Client: The target is an HPr domain-containing protein from Eubacteriales: MQSFKFIVKDPVGFHARPVSKLVQEALAFQSNITLKFFDTSVNLKSIFSVLALAVPTNSQIEIIVDGIDEASAIDHLKKILESL

The starting antibody Fv, numbered sequentially along each chain, is: VH: QVQLVESGGGLVQPGGSLRLSCAASGFTLSASVISWVRQAPGKGLEWVSAILPGDDFPYYADSVKGRFTISRDNSKNTLYLQMNSLRAEDTAVYYCARETPSRKRNEYEMVWGQGTLVTVSS VL: QSALTQPASVSGSPGQSITISCTGTSSDILRLGDVSWYQQHPGKAPKLMIYGESSRQSGVSNRFSGSKSGNTASLTISGLQAGDEADYYCSSEDVYQNRVVFGTGTKVEIK

Computed backbone of the complex, before any changes:
């Protein structure tokens, strides 16, 4: 199990376009991937659950990855989030 | 306090059109994931469509794609389902449903309206 | 494309336990998607009982428990009461098609 924290930079926050890309990239990995915002955790592979969080700009999230490919998933998801 | 109220159901002939409304109160519709779910008389639940916050990014079930359009009017805090080319199998009670983001531990809310009946019959 | 299959009905006596199964008809729908369970009494909108496979919604009795193994999810109702007579639906997301799928539904009868 590995995790990292990230601050959402997009002025609109975590909206449908960047989240759709993030979710699609997460689907490539076998690991369980959780997005945590405050006390709420959701499956990062579920676009509906992620968008329901309504994460605003300048908010901190945590990505938690647990599985056989967790190291490569962490590295890839960091790059995707930084490019959004 | 959070409430969803569907309206606009009725009797329509095959090939006809109907627009359903889902009025929201107690929350901001544009910041929510909202779905339409239907239930034919005596049958199970069927997901129809969802609209996502931000970009008005819609998803549809295969059974309705190309015939139904989900939209929202933020000034009226109201969700719509435009139903065209209606068929007998579209006969159902239509619910709107909303996931409520929760910042409390182990809490996840799903709010449903009471439904509106659409009957497609000659 | 994927469907979730449930038994048409399950029955039990007051005070007993019953289990409702929910099985994906293809591949990995329940392996990848989170499972929810809904209760629906006649003429009423559905009520969320269980989310995230095993988490009880606020206000739901601990007599209701959920689990998932492979491509099958289960809802167990212990200490059956008359108020538990209802239709029950499992639900999951098809994460590849970005669609919500409901199970075929199960009628619970108290005998």
């Amino acid at each position: 199990m590995q995790s990292f924290k990230f601050i959402v930079k997009d002025p609109v926050g975590f909206h449908a376009r960047p989240v759709s890309k993030l979710v699609q990239e997460a689907l490539a990995f076998q690991s369980n991937i959780t997005l945590k915002f405050f006390d709420t955790s959701v499956n990062l592979k579920s676009i509906f659950s992620v968008l329901a969080l309504a994460v605003p700009t300048n908010s901190q999230i945590e990505i938690i990855v647990d599985g056989i490919d967790e190291a490569s998933a962490i590295d890839h998801l960091k790059k995707i989030l930084e490019s959004l | 306090q959070v409430q969803l109220v569907e309206s606009g159901g009725g009797l329509v002939q095959p090939g006809g059109s109907l627009r359903l409304s889902c009025a929201a109160s107690g929350f901001t519709l544009s910041a929510s994931v909202i779905s339409w779910v239907r239930q034919a008389p005596g049958k199970g639940l069927e997901w129809v469509s969802a609209i996502l916050p931000g970009d008005d990014f819609p998803y549809y079930a295969d059974s309705v794609k190309g015939r139904f359009t989900i939209s929202r009017d933020n000034s009226k805090n109201t969700l719509y389902l435009q139903m065209n080319s209606l068929r007998a199998e579209d006969t159902a009670v239509y619910y709107c449903a909303r996931e409520t983001p929760s910042r409390k531990r182990n809490e996840y809310e799903m709010v449903w309206g009471q439904g509106t009946l659409v009957t497609v019959s000659s | 494309q994927s469907a979730l299959t449930q038994p048409a009905s399950v029955s039990g006596s007051p005070g007993q336990s019953i289990t409702i199964s929910c099985t994906g008809t293809s591949s990995d729908i329940l392996r990848l998607g989170d499972v929810s369970w809904y209760q629906q009494h006649p003429g009423k909108a559905p009520k969320l009982m269980i989310y995230g496979e095993s988490s009880r919604q606020s206000g739901v009795s601990n007599r209701f428990s959920g689990s998932k193994s492979g491509n099958t999810a289960s809802l167990t109702i212990s200490g059956l009461q008359a108020g538990d007579e209802a239709d029950y639906y499992c639900s999951s997301e098809d994460v590849y098609q970005n669609r919500v799928v409901f199970g075929t539904g199960t009628k619970v009868e108290i005998k």

Consultant: All structures and binding effects here come from computation, not measurement.

Client: The first mutant has light-chain D to G at position 34 and E to D at position 93. D34 lies against target N43; E93 hydrogen-bonds to target S46 and touches F48. Does it lose or gain predicted affinity?

Consultant: It loses predicted affinity, and no reliable pose emerges. Shorter side chains may not reach these partners, though either substitution could be responsible.

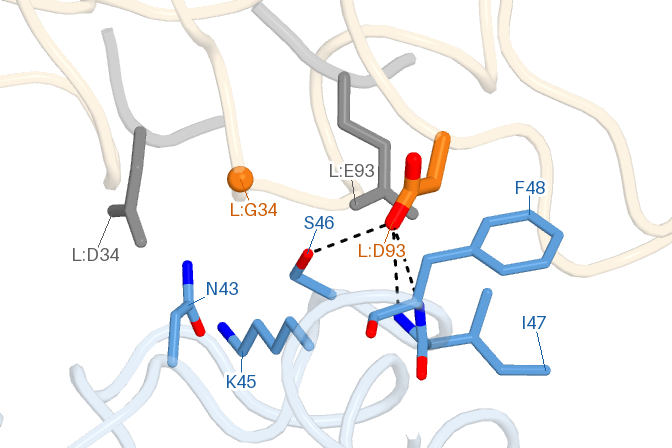
Light-chain E to D at position 93 and D to G at position 34 near target N43, S46 and F48, with old side chains gray, new ones orange and target residues blue. These views use one predicted model apiece and draw its polar contacts as dashes; the text goes by what most predictions agree on, which may be fewer bonds.

Client: Is the interaction likely to be reinforced by light-chain L to H at position 32? The leucine's backbone hydrogen-bonds to target N43.

Consultant: Yes, likely reinforced, making this the best design so far. Histidine keeps that bond, packs against target L27 and K45, and hydrogen-bonds to K45. These additions probably outweigh heavy-chain contacts lost with target I47 and R17.

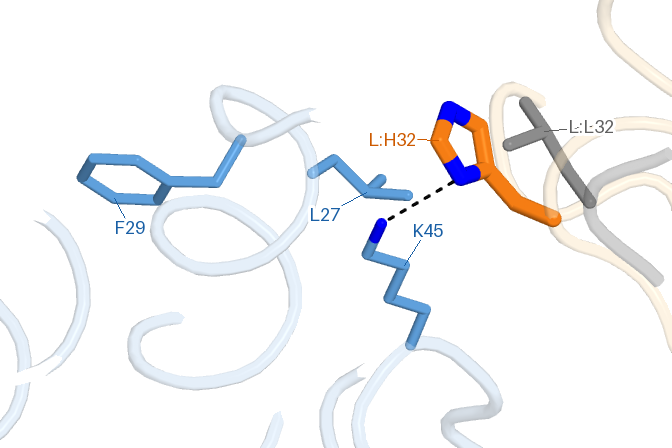
Light-chain L to H at position 32, beside target L27 and K45.

Client: Should light-chain G to R at position 33 be avoided? The glycine only grazes target N43.

Consultant: Yes, predicted binding drops, so glycine stays. Arginine merely brushes target L27, while light-chain H32 and D34 lose their hold on target N43. Its bulk may disturb the loop.

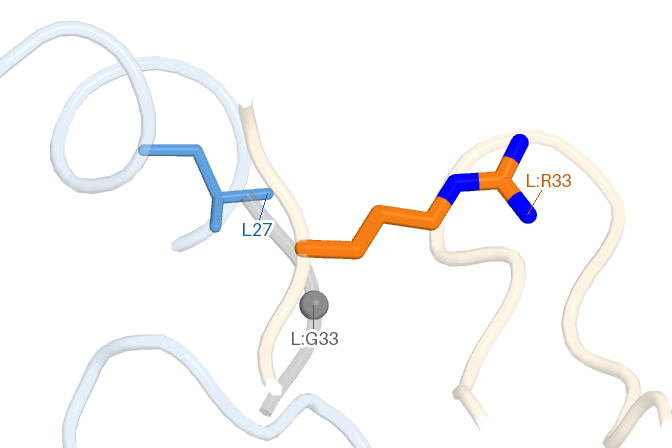
Light-chain G to R at position 33 near target L27, with the old binder laid onto the new pose.

Client: Is the antibody predicted to bind better with heavy-chain R to F at position 105 and light-chain E to R at position 93? R105 skims target D39 and T40; E93 hydrogen-bonds to target S46 and the I47 backbone.

Consultant: No, it is predicted to bind far worse, with no trustworthy pose. Arginine cannot accept hydrogen bonds as glutamate does, a plausible but unisolated cause.

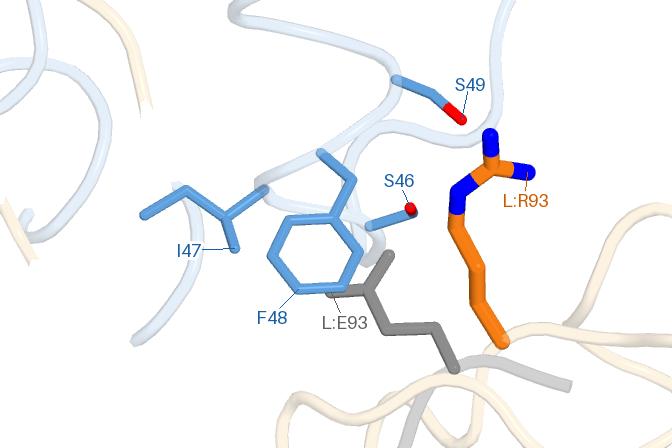
Light-chain E to R at position 93, near target S46, I47 and F48.

Client: Describe the change in predicted affinity from heavy-chain L to V at position 52 and P to I at position 101. L52 contacts target F48 and L51; P101 contacts target V42 and A52.

Consultant: Predicted affinity rises sharply, and both are kept. V52 retains the leucine's partners, I101 meets target A52 and L53, and heavy-chain P53 gains target A54. Together, the branched side chains may fit this hydrophobic helix more snugly.

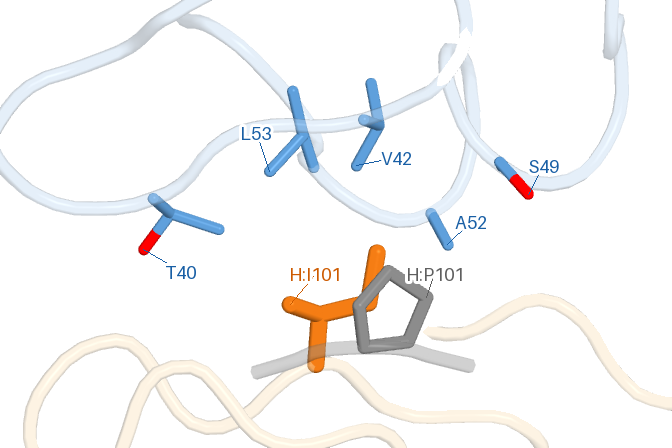
Heavy-chain P to I at position 101, near target V42, A52 and L53.

Client: Is computed affinity lost or gained with heavy-chain N to S at position 106 and light-chain N to E at position 98? N106 lightly touches target D39, T40 and S41; N98 rests on target I47.

Consultant: The mutant gains predicted affinity and becomes the best design so far. S106 only grazes target D39, but E98 hydrogen-bonds to target S20. Light-chain E93 adds a bond to the target's F48 backbone, while light-chain H32 loses its hydrogen bonds. Glutamate's longer reach may help, but the credit cannot be divided.

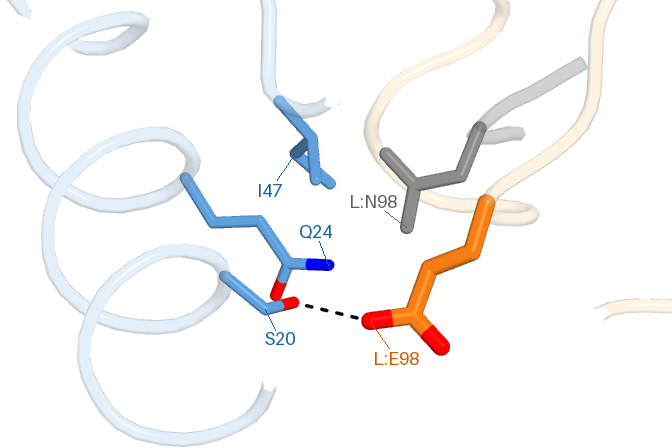
Light-chain N to E at position 98, near target S20, Q24 and I47.

Client: Are heavy-chain A to L at position 31 and D to S at position 55 likely to reinforce the interaction? A31 brushes target A54; D55 hydrogen-bonds to target H15.

Consultant: No, they likely undermine it. The pose shifts, L31 finds no stable partner, and S55 only skims target A16 and L51. Losing the bond to H15 may contribute.

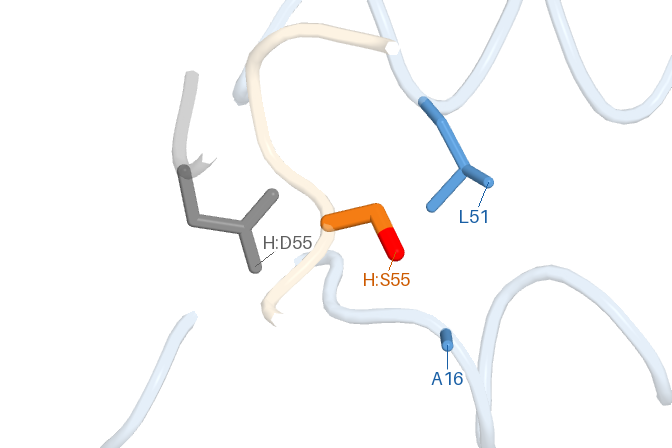
Heavy-chain D to S at position 55 near target A16 and L51, with the old binder laid onto the new pose.

Client: Should heavy-chain F to A at position 57 with light-chain V to R at position 95 be avoided? F57 covers target A16. V95 nestles against target V23, Q24, L27 and I47, and its backbone hydrogen-bonds to Q24.

Consultant: Yes, modelled binding drops. A57 hardly reaches target A16, and R95 keeps only target L27, bonding to its backbone. Both give up nonpolar packing, which probably hurts.

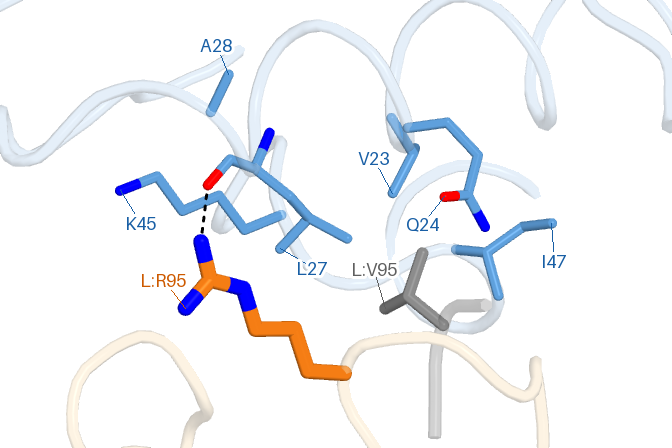
Light-chain V to R at position 95, near target V23, Q24, L27 and I47.

Client: Is modelled binding better with heavy-chain Y to F at position 59 and light-chain V to I at position 100? Both original residues lie against target F48.

Consultant: Yes, predicted binding is better, and both carry forward. Each still touches F48, and F59 also reaches target A16 and L51. Dropping a hydroxyl and adding a carbon plausibly suit this oily patch.

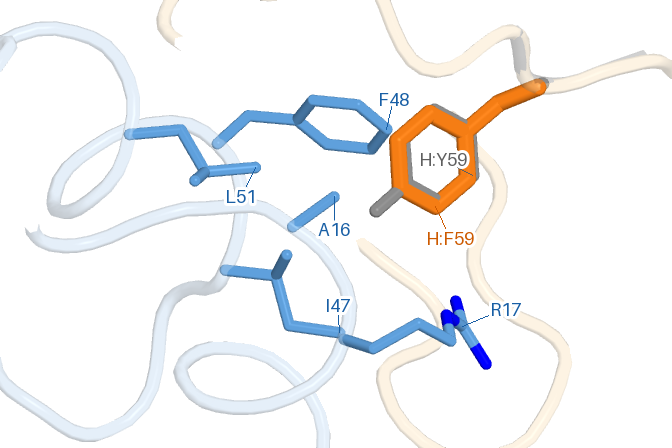
Heavy-chain Y to F at position 59, near target A16, F48 and L51.

Client: Describe the effect of heavy-chain E to D at position 99 with light-chain E to R at position 98. E99 grazes target F48, S49 and A52. E98 now forms a salt bridge with target R17 and hydrogen-bonds to S20 and Q24.

Consultant: Predicted affinity falls. D99 just brushes target A52. R98 bonds to target S20 and touches I47, but the salt bridge disappears, and heavy-chain F59 leaves target A16 and L51. A positive charge near R17 may be unwelcome.

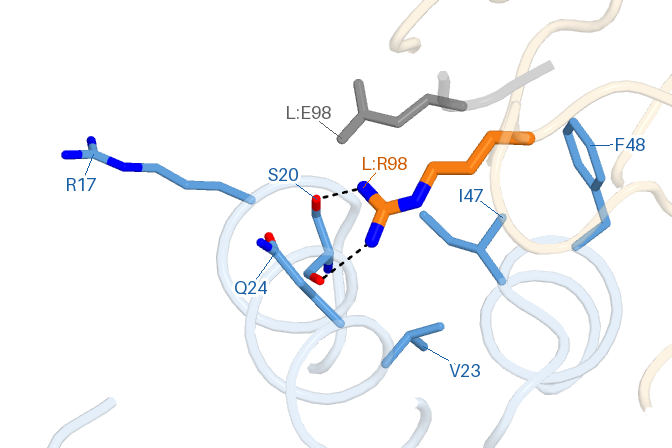
Light-chain E to R at position 98, near target R17, S20 and Q24.

Client: Does the mutant with heavy-chain F to L at position 57 and E to W at position 99 lose or gain predicted affinity? F57 lies against target A16 and R17, while E99 remains barely engaged.

Consultant: It loses a great deal of predicted affinity. L57 keeps only target A16, and W99 presses on target F48. Heavy-chain F59 again leaves target A16 and L51. The missing ring or crowding by tryptophan could be responsible.

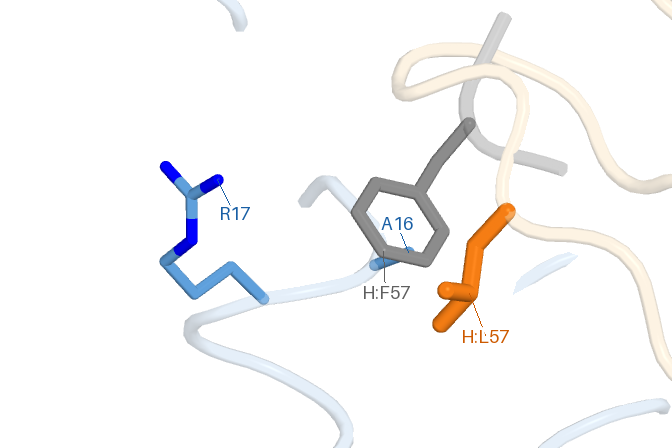
Heavy-chain F to L at position 57, beside target A16 and R17.

Client: Is the interaction likely reinforced by heavy-chain D to W at position 55 and light-chain H to F at position 32? D55 touches and hydrogen-bonds to target H15; H32 now only skims target L27, N43 and K45.

Consultant: No, it is likely undermined badly. F32 engages those residues more closely, but W55 trades target H15 for F14 and A54. Heavy-chain V33 and V52 lose target L51 and F48 respectively, suggesting that added bulk unsettles the hydrophobic center.

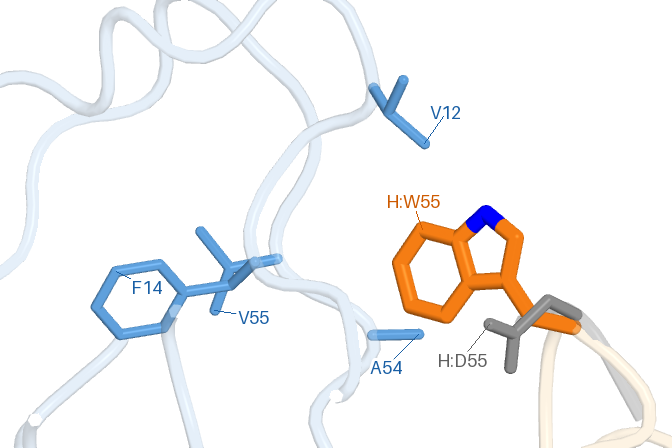
Heavy-chain D to W at position 55 near target F14 and A54, with the old binder laid onto the new pose.

Client: Should heavy-chain V to Y at position 52 with I to R at position 101 be avoided? V52 contacts target F48 and L51; I101 sits among target V42, S49, A52 and L53.

Consultant: Yes, predicted binding drops steeply. Y52 keeps the valine's partners, but R101 only grazes target S49. Charge probably suits this largely nonpolar site poorly, and tyrosine may also be too large.

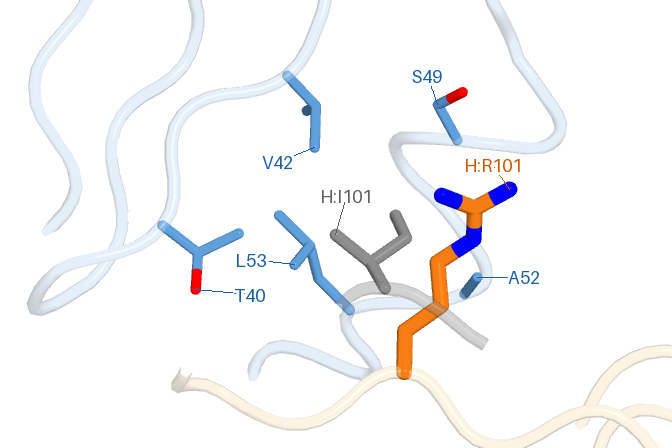
Heavy-chain I to R at position 101, near target V42, S49, A52 and L53.

Client: Is the antibody expected to bind better with heavy-chain P to L at position 53 and light-chain I to V at position 100? P53 touches target A54, and I100 touches target F48.

Consultant: No, it is predicted to bind worse. V100 keeps F48, but L53 has no lasting contact. Heavy-chain V52 loses F48, and light-chain E98 loses its salt bridge. Proline may help shape its loop, though the reversion to valine could also matter.

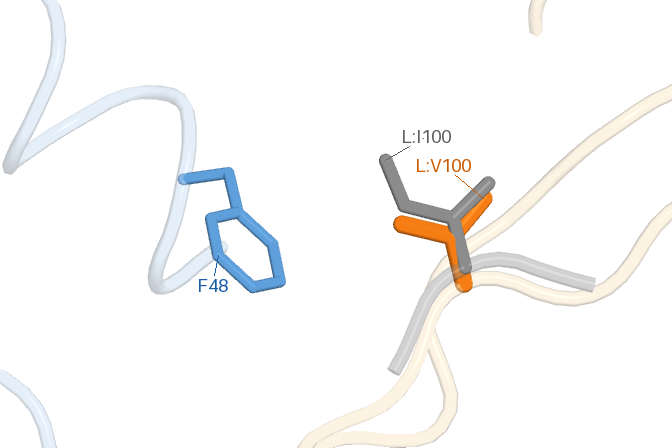
Light-chain I to V at position 100, beside target F48.

Client: Describe the change from heavy-chain F to W at position 59 and R to N at position 103. F59 spans target A16, F48 and L51; R103 brushes target D39 and T40.

Consultant: Predicted affinity falls a long way. W59 swaps target L51 for I47, and the N103 backbone bonds to target T40. Light-chain E98 loses its salt bridge, and light-chain V95 its bond to target Q24. The larger ring may displace its neighbors, but neither substitution is isolated.

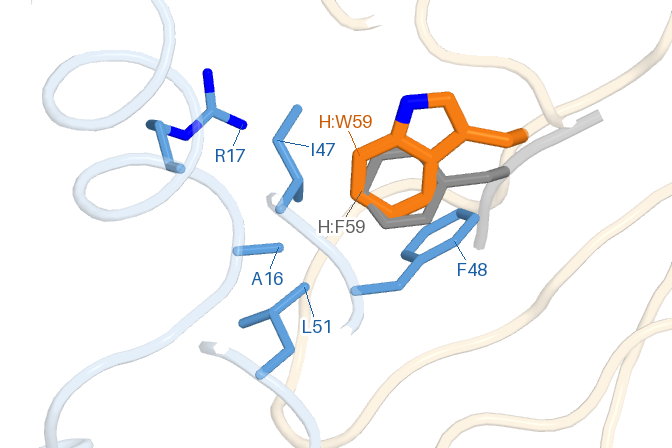
Heavy-chain F to W at position 59, near target A16, I47, F48 and L51.

Client: Which design is best overall?

Consultant: The one carrying heavy-chain V52, F59, I101 and S106 with light-chain H32, E98 and I100. It has a confidently modelled interface and is predicted to bind far better than the starting antibody: VH: QVQLVESGGGLVQPGGSLRLSCAASGFTLSASVISWVRQAPGKGLEWVSAIVPGDDFPFYADSVKGRFTISRDNSKNTLYLQMNSLRAEDTAVYYCARETISRKRSEYEMVWGQGTLVTVSS VL: QSALTQPASVSGSPGQSITISCTGTSSDILRHGDVSWYQQHPGKAPKLMIYGESSRQSGVSNRFSGSKSGNTASLTISGLQAGDEADYYCSSEDVYQERIVFGTGTKVEIK

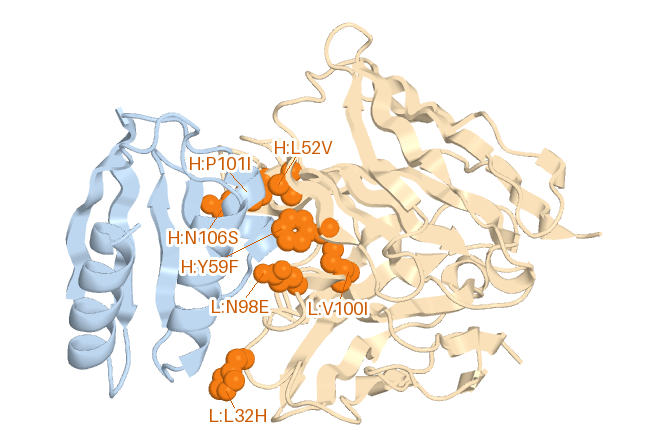
The final complex, with the target pale blue, the binder pale orange and side chains that differ from the start as orange spheres.

Client: What does this target want from a binder?

Consultant: The predictions favor closely fitted hydrophobic cover over the target's helical I47, F48, L51, A52 and L53. That comes from aliphatic heavy-chain V33, V52 and I101 and light-chain I100, plus phenylalanine at heavy-chain position 59. Heavy-chain F57 covers target A16 and R17, heavy-chain P53 meets target A54, and light-chain V95 and Y96 cover target Q24 and L27.

Around this center they favor acidic side chains: heavy-chain D55 for target H15, light-chain D34 for target N43, light-chain E93 for target S46 and the adjoining backbone, and light-chain E98 for target R17, S20 and Q24.

They disfavor arginine at light-chain position 33. Less certainly, because the substitutions come in pairs, they disfavor shortening or reversing those acids, arginine at light-chain 95 or heavy-chain 101, smaller residues at heavy-chain 57, and bulky aromatics at heavy-chain 52, 55 and 99 or tryptophan at 59.